A binder for the putative Se/S carrier protein-like domain-containing protein from Planctomycetota faces a surface of mixed chemistry. Leucine, isoleucine and proline side chains from a helix and the neighbouring strands lie beside threonines, a histidine and several charged residues. Burying the nonpolar groups is favourable, but any polar group stripped of water along with them needs a new partner.

The target sequence is: MTPDTSVATFFTTHAALRAEELVKRAGIPAKLIPAPRHLSADCTIALAYPSEFRDQVGSILGAHGVEASGFHLGDWPV

The starting design, a helical minibinder of 78 residues, is: QNLYYIKIIKNTLKKIKKANKEERKEYVYEIFELVLENDISPELIELMIEAMEEEAEDMEDDEFVKDLKEFFKYKLRR

The two are predicted to dock like this:
């Protein structure tokens, strides 16, 4: 069974906020969460989204120049 | 219930004033966690911004305080 929630981490708060804006504009049910502590994120907030959208999220962020520090296919609580 | 959240925010900001860099990151994380895990109304976000302006006026150049302000303004616009 694949994990159903993915998390993107970021270098800055600005990047995380822009990522949620862009991804939600595309209709993806994403939300900001506290960055999971085990991911050692540079930024204290992260973006959670259903794993079925992970390719689309990566594409959107890349197209708009939003740099994620990591993409995590996870099984962590959100 | 608004007074409860505002009291927590003001007390945490006072701790941030006295904290080293690593402690500030942890206190800022606590504020993000509070806001992200609760359904905070726009009116409460406005009060949180006012509390930051009162309690962190002398810290406006701090990277963590700037992140909090950017986050609150983002939530207010959304």
């Amino acid at each position: 069974m694949t994990p159903d929630t993915s998390v993107a981490t970021f270098f800055t708060t600005h990047a995380a906020l822009r990522a949620e804006e862009l991804v939600k504009r595309a209709g993806i049910p994403a939300k900001l969460i506290p960055a999971p502590r085990h991911l050692s994120a540079d930024c204290t907030i992260a973006l959670a989204y259903p794993s079925e959208f992970r390719d689309q999220v990566g594409s959107i962020l890349g197209a708009h120049g939003v740099e994620a520090s990591g993409f995590h296919l996870g099984d962590w609580p959100v | 219930q608004n007074l409860y959240y505002i009291k927590i925010i003001k007390n945490t900001l006072k701790k941030i004033k006295k904290a080293n860099k690593e402690e500030r990151k942890e206190y800022v994380y606590e504020i993000f966690e509070l806001v992200l895990e609760n359904d905070i109304s726009p009116e409460l976000i406005e009060l949180m911004i006012e509390a930051m302006e009162e309690e962190a006026e002398d810290m406006e150049d701090d990277e963590f305080v700037k992140d909090l302000k950017e986050f609150f303004k983002y939530k207010l616009r959304r």

All structures and binding outcomes described here come from computational prediction, not from measurement.

The starting design meets the target mainly through its second and fourth helices. On the second, Leu36 rests against target Leu32, Ile33 and Pro34, Phe32 covers target Thr44 and Ile45, and Lys25, Glu26, Tyr29 and Glu33 extend the contact surface. On the fourth, Asp67, Glu70 and Tyr74 form hydrogen bonds along the target helix bearing Thr13, His14 and Glu20. Each mutant is made from, and compared with, the best design so far, called the template. Mutations always refer to the binder.

The first mutant changes glutamate 33 to threonine, glutamate 43 to aspartate and tyrosine 74 to tryptophan, and is expected to be a stronger binder. Trp74 keeps the tyrosine's contacts with target Leu17, Glu20 and Leu32, including the hydrogen bond to Glu20, but loses the bond to the target's Glu21 backbone. Thr33 still touches target Pro34, and position 43 stays off the interface. The larger ring may cover the leucines better, although its contribution is not isolated. All three mutations enter the template.

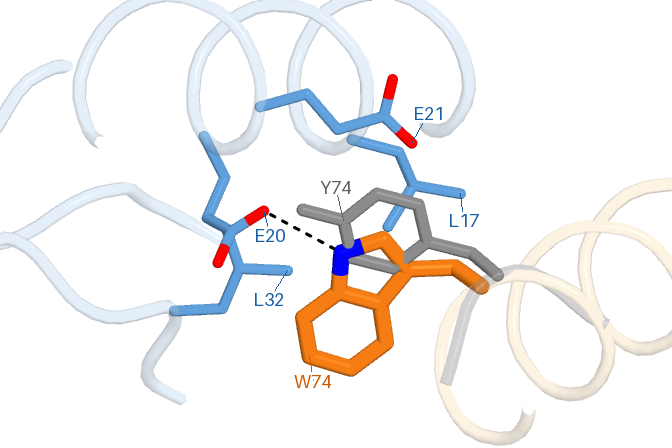
Tyrosine 74 to tryptophan beside target Leu17, Glu20, Glu21 and Leu32, with the old side chain gray, the new one orange and target residues blue. The close-ups each come from a single predicted structure, whose polar contacts are dashed; a bond that most other predictions lack is treated as absent in the text.

Changing leucine 36 to phenylalanine and glutamate 70 to lysine is expected to give a much weaker binder. The mutant cannot be placed reliably on the target, so only the old contacts offer clues. An aromatic ring may fit poorly where leucine meets the target strand, and lysine reverses the charge of the group that bonds to target His14.

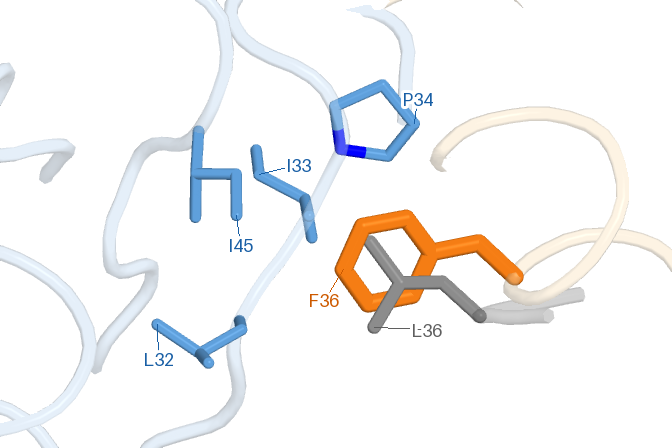
Leucine 36 to phenylalanine, with target Leu32, Ile33, Pro34 and Ile45.

With lysine 25 to leucine, leucine 36 to serine and glutamate 70 to threonine, a far weaker binder is again expected, and its orientation is uncertain. Leucine cannot reproduce the hydrogen bond from the template's Lys25 to the backbone of target Ala41. Serine offers the strand little nonpolar surface, and threonine may be too short to reach target His14.

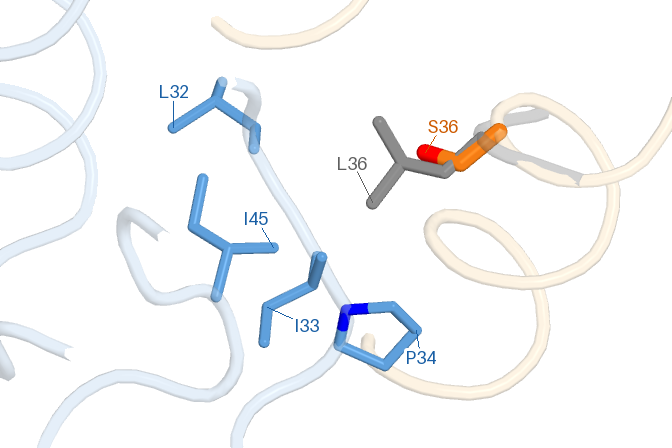
Leucine 36 to serine, overlaid on the template's pose near target Leu32, Ile33, Pro34 and Ile45.

The mutant combining glutamate 26 to tryptophan, tryptophan 74 to phenylalanine and arginine 77 to tryptophan is expected to bind much more weakly. No dependable complex emerges. In the template, Glu26 and Arg77 form salt bridges with target Arg37 and Glu21, respectively, and Trp74 donates a hydrogen bond to target Glu20. The replacements cannot preserve these interactions, and the added bulk may also interfere.

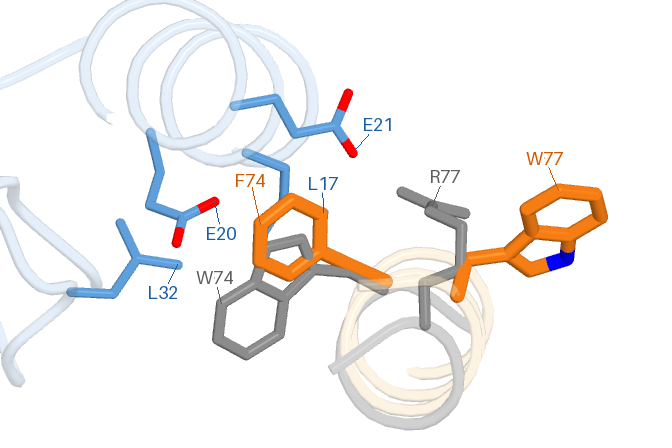
Tryptophan 74 to phenylalanine and arginine 77 to tryptophan, overlaid on the template's pose near target Leu17, Glu20, Glu21 and Leu32.

Lysine 25 to arginine with glutamate 70 to aspartate leaves expected binding about the same. Arg25 exchanges the backbone bond to target Ala41 for a salt bridge with target Asp42. The shorter Asp70 loses its hydrogen bond and only grazes target His14 and Leu17, while the binder's Phe32 gains contact with target Thr13. Gains and losses may cancel, and the template is retained.

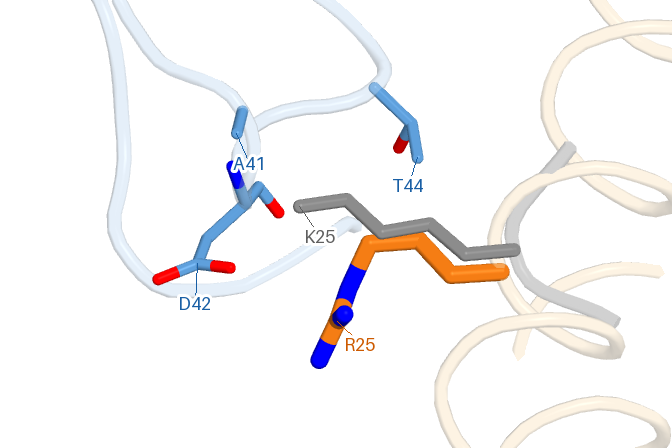
Lysine 25 to arginine, with target Ala41, Asp42 and Thr44.

Mutating lysine 25 to glutamate, threonine 33 to serine and leucine 36 to arginine yields what is expected to be a far weaker binder, with no well-defined placement. Charge is a plausible cause, since glutamate would approach target Asp42 and arginine would occupy the nonpolar patch around target Pro34.

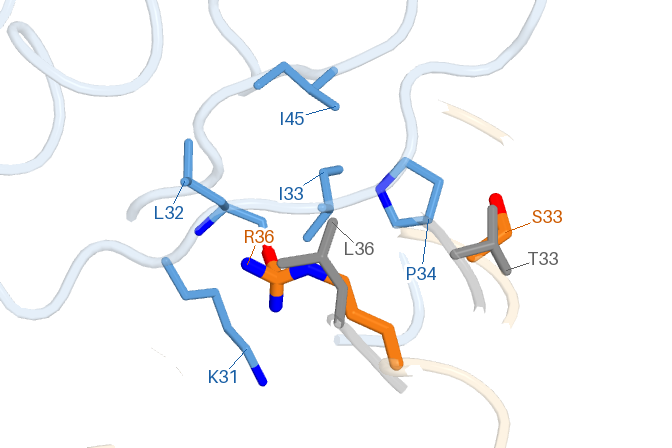
Leucine 36 to arginine and threonine 33 to serine, with target Lys31, Leu32, Ile33, Pro34 and Ile45.

For glutamate 26 to tyrosine, leucine 36 to glutamate and tryptophan 74 to aspartate, the expectation is a much weaker binder. Its contacts cannot be assigned with confidence. Side chains that cover target Leu17, Leu32 and Pro34 become carboxylates, which are probably costly to bury there, and tyrosine cannot keep the salt bridge to target Arg37.

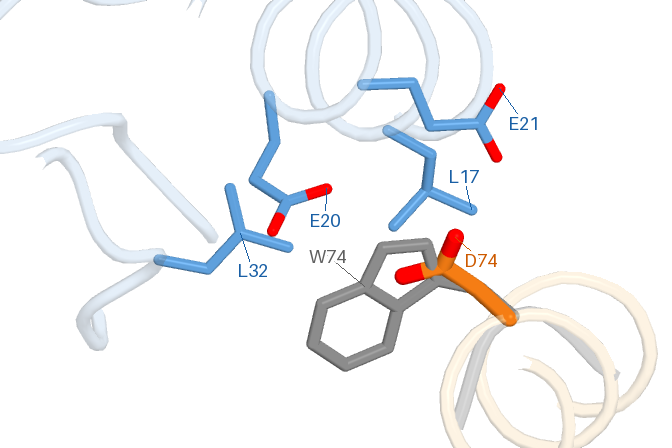
Tryptophan 74 to aspartate, overlaid on the template's pose near target Leu17, Glu20, Glu21 and Leu32.

The next mutant carries tyrosine 29 to tryptophan, phenylalanine 32 to methionine and phenylalanine 71 to leucine, and is expected to be a much weaker binder. Trp29 still meets target Arg37 and Thr44 but loses target Pro34 and the hydrogen bond to the target's Ala35 backbone. Met32 keeps the same partners, and position 71 remains marginal. Elsewhere, Lys25 slips off target Thr44 and Leu36 trades target Leu32 for Ile45, suggesting that the new shapes disturb the seating of the second helix.

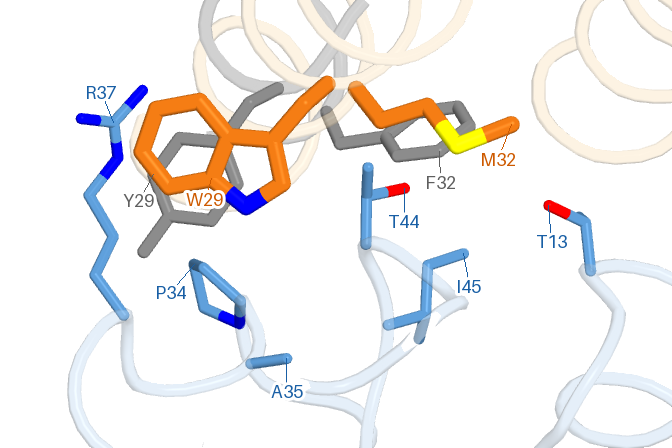
Tyrosine 29 to tryptophan and phenylalanine 32 to methionine, with target Pro34, Ala35, Arg37, Thr44 and Ile45.

Together, phenylalanine 32 to isoleucine, leucine 36 to phenylalanine and glutamate 70 to tyrosine are expected to make a far weaker binder, whose position on the target is unresolved. Positions 32 and 36 remain hydrophobic, so the surface around target Ile45 and Pro34 may select for shape as well, although Tyr70 could share the blame.

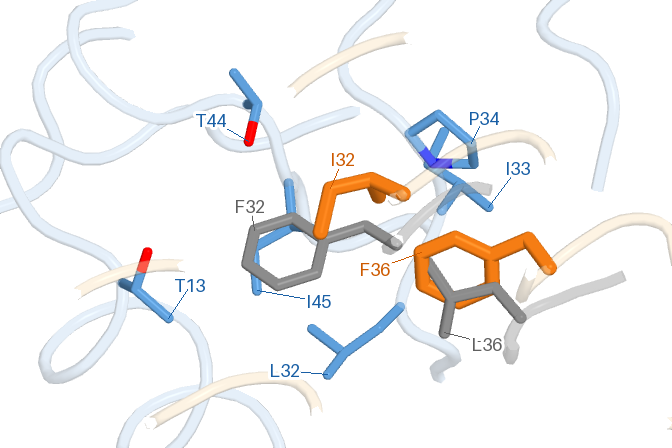
Leucine 36 to phenylalanine and phenylalanine 32 to isoleucine, with target Leu32, Ile33, Pro34, Thr44 and Ile45.

A mutant with threonine 33 to serine, aspartate 67 to glutamate and glutamate 70 to tyrosine is expected to be a weaker binder. The new residues keep their predecessors' contacts with target Pro34, Thr13, His14 and Leu17, and Phe71 settles against target Leu17 and Ile45. The cost may lie further away, as Trp74 loses its hydrogen bond to target Glu20 and Lys25 its packing against target Thr44.

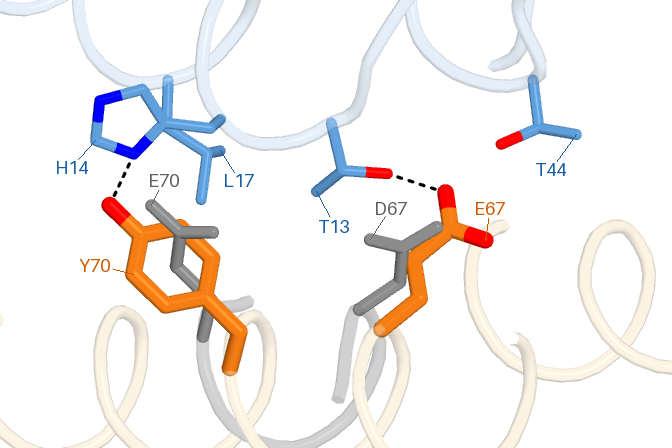
Glutamate 70 to tyrosine and aspartate 67 to glutamate, with target Thr13, His14, Leu17 and Thr44.

Changing glutamate 26 to alanine, tyrosine 29 to glycine and leucine 44 to glutamine is expected to give a stronger binder. The salt bridge to target Arg37 disappears, and of the tyrosine's contacts only a faint one with target Thr44 survives. Phe32 also leaves that threonine, Phe71 gains target Leu17, and position 44 of the binder stays out of contact. These changes, mostly losses, do not explain the result, though removing a bulky ring might let the helices settle differently. All three mutations are carried forward.

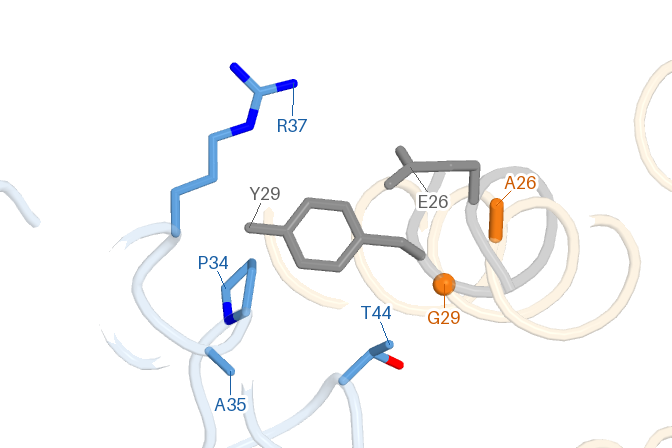
Tyrosine 29 to glycine and glutamate 26 to alanine, with target Pro34, Ala35, Arg37 and Thr44.

On this new template, leucine 36 to methionine, glutamate 37 to serine and arginine 78 to tyrosine are expected to produce a much weaker binder, for which no trustworthy arrangement is found. Leu36 and Glu37 both lie against target Pro34 in the template, and Arg78 pairs with target Glu20. Flexible methionine and small serine may hold the proline less well.

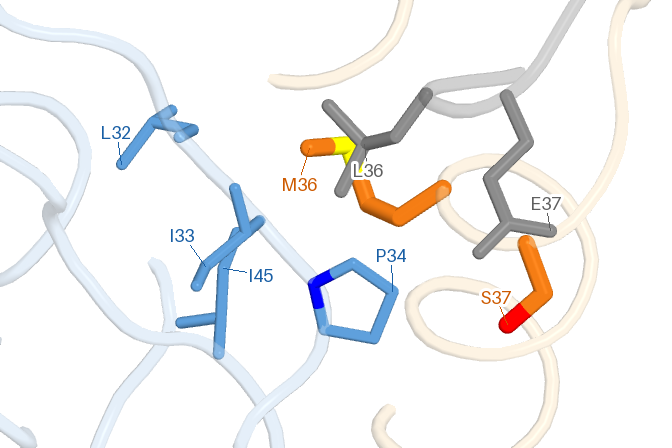
Leucine 36 to methionine and glutamate 37 to serine, with target Leu32, Ile33, Pro34 and Ile45.

With glycine 29 to alanine, phenylalanine 32 to methionine and tryptophan 74 to tyrosine, a far weaker binder is expected. Tyr74 preserves the tryptophan's contacts and Ala29 touches target Thr44, but Met32 loses the phenylalanine's hold on target Ile45. The bond from Lys25 to target Ala41 and the salt bridge from Arg78 to target Glu20 also vanish. The mutations in the second helix seem the likelier cause.

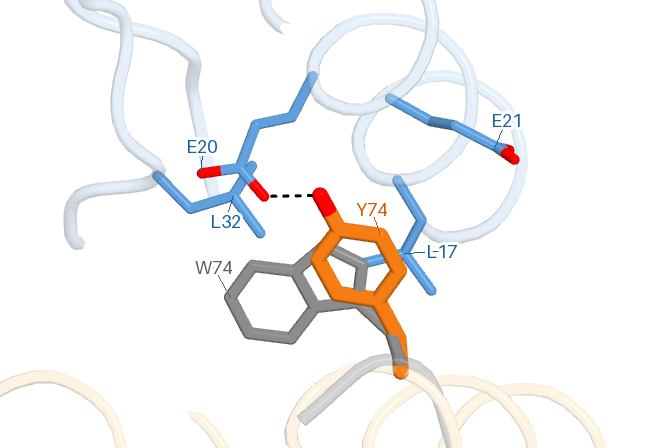
Tryptophan 74 to tyrosine, with target Leu17, Glu20, Glu21 and Leu32.

Lysine 25 to glutamine, glutamate 37 to phenylalanine and glutamate 70 to threonine make a mutant expected to bind much more weakly. Its binding geometry is uncertain. The template's Lys25 bonds to the backbone of target Ala41 and Asp42, and neutral glutamine may serve this acidic loop poorly. Contacts with target Pro34 and His14 are put at risk at the same time.

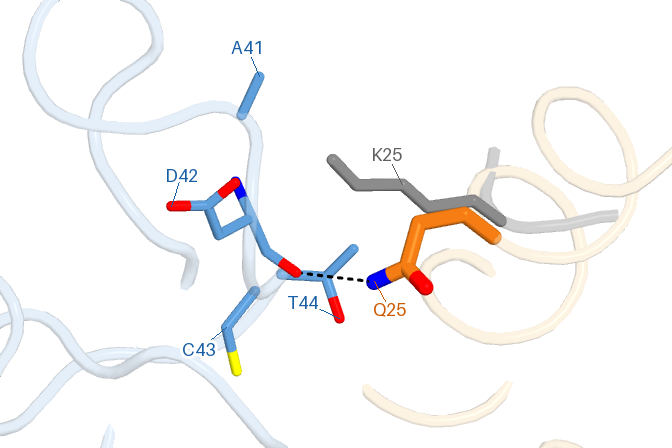
Lysine 25 to glutamine, with target Ala41, Asp42, Cys43 and Thr44.

The mutant pairing leucine 13 to isoleucine with arginine 78 to glutamine is expected to be a stronger binder. Position 13, in the binder's first helix, has no lasting target contact before or after. Gln78 gives up the salt bridge to target Glu20 and merely brushes that residue and target Lys24. The contacts leave this gain unexplained. Both mutations join the template.

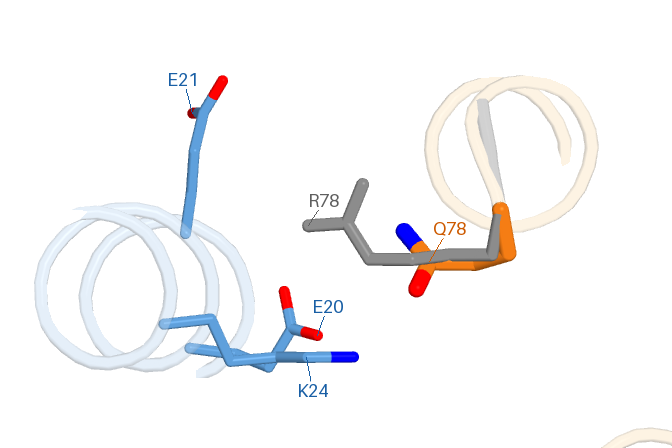
Arginine 78 to glutamine, with target Glu20, Glu21 and Lys24.

For glutamate 70 to lysine, arginine 77 to glutamine and glutamine 78 to leucine, the expectation is a far weaker binder, without a reliable docked structure. Because Arg77 and Gln78 hardly engage the target in the template, suspicion falls on the charge reversal beside target His14 and Leu17.

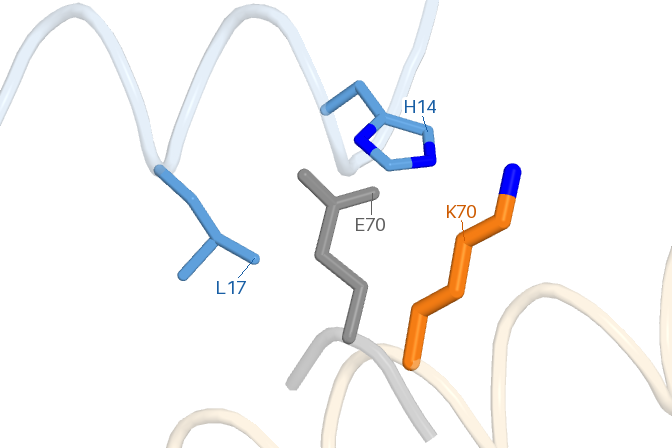
Glutamate 70 to lysine, with target His14 and Leu17.

Mutating leucine 36 to aspartate, glutamate 70 to leucine and phenylalanine 71 to methionine is expected to give a much weaker binder. The complex is too uncertain to inspect, but the chemistry appears mismatched: a charge would face the nonpolar strand, target His14 would lose its hydrogen-bond partner, and target Leu17 an aromatic neighbour.

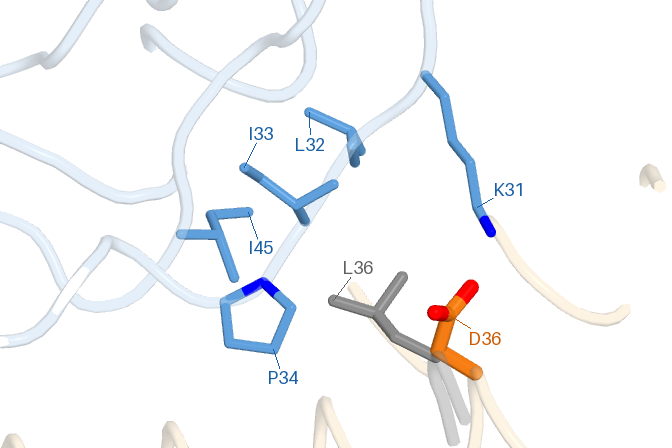
Leucine 36 to aspartate, with target Lys31, Leu32, Ile33, Pro34 and Ile45.

With isoleucine 9 to valine, methionine 59 to leucine and tryptophan 74 to tyrosine, the mutant is expected to bind about as well as the template, which is kept. Positions 9 and 59 lie off the interface. Tyr74 retains target Leu17 and the bond to target Glu20, while exchanging target Leu32 for packing and a backbone hydrogen bond at Glu21. Arg77 gains a salt bridge to target Glu21, and Gln78 a hydrogen bond to target Glu20. Tyrosine thus seems tolerable here, which suggests that the earlier loss in its company stems from Ala29 or Met32.

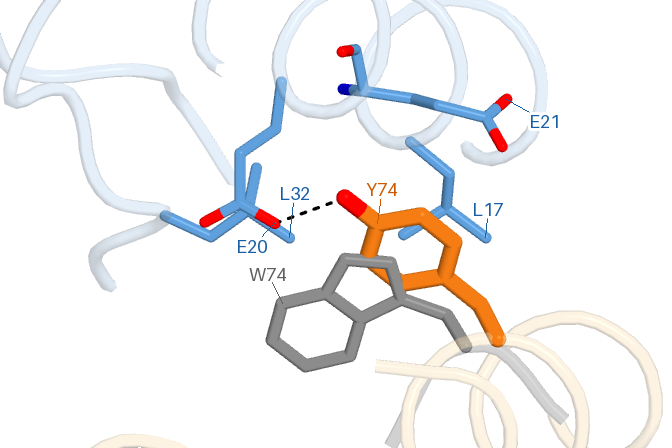
Tryptophan 74 to tyrosine, shown against target Leu17, Glu20, Glu21 and Leu32.

The best design overall is therefore the template carrying Ile13, Ala26, Gly29, Thr33, Asp43, Gln44, Trp74 and Gln78. It is expected to be a much stronger binder than the starting design, and its interface is predicted with confidence.

Its sequence is: QNLYYIKIIKNTIKKIKKANKEERKAYVGEIFTLVLENDISPDQIELMIEAMEEEAEDMEDDEFVKDLKEFFKWKLRQ

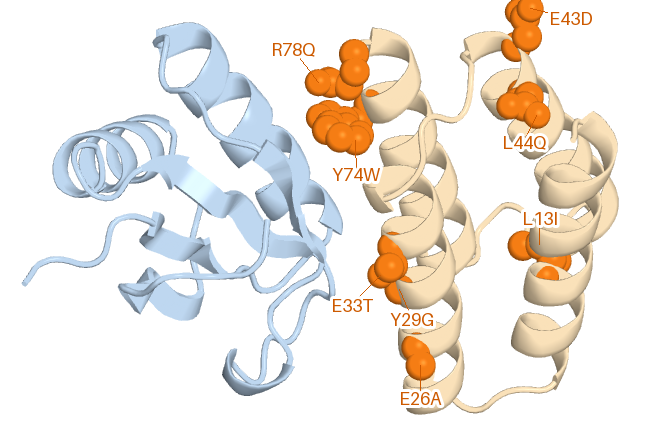
The whole final complex, with the target pale blue, the binder pale orange and side chains that differ from the start as orange spheres.

Against this target, the predictions favour a closely fitted nonpolar centre. Leu36 lies on target Leu32, Ile33 and Pro34, with Thr33 alongside, Phe32 on target Thr13 and Ile45, and Phe71 on target Leu17. Position 74 suits an aromatic hydrogen-bond donor, tryptophan or tyrosine, that covers target Leu17 while reaching Glu20. Around this centre they favour polar partners: lysine or arginine at 25 for the loop containing target Asp42, aspartate at 67 for target Thr13, and an acidic residue at 70 near target His14. Small residues serve at 26 and 29, and the salt bridges from 26 and 78 appear dispensable.

The predictions disfavour mutants that replace Leu36 or Phe32, even with other hydrophobic residues, or that remove the positive charge at 25, the negative charge at 70 or the donor at 74. Since every mutant carries several mutations, these preferences are inferences from recurring patterns, and the most consistent is to keep leucine against the target's nonpolar strand.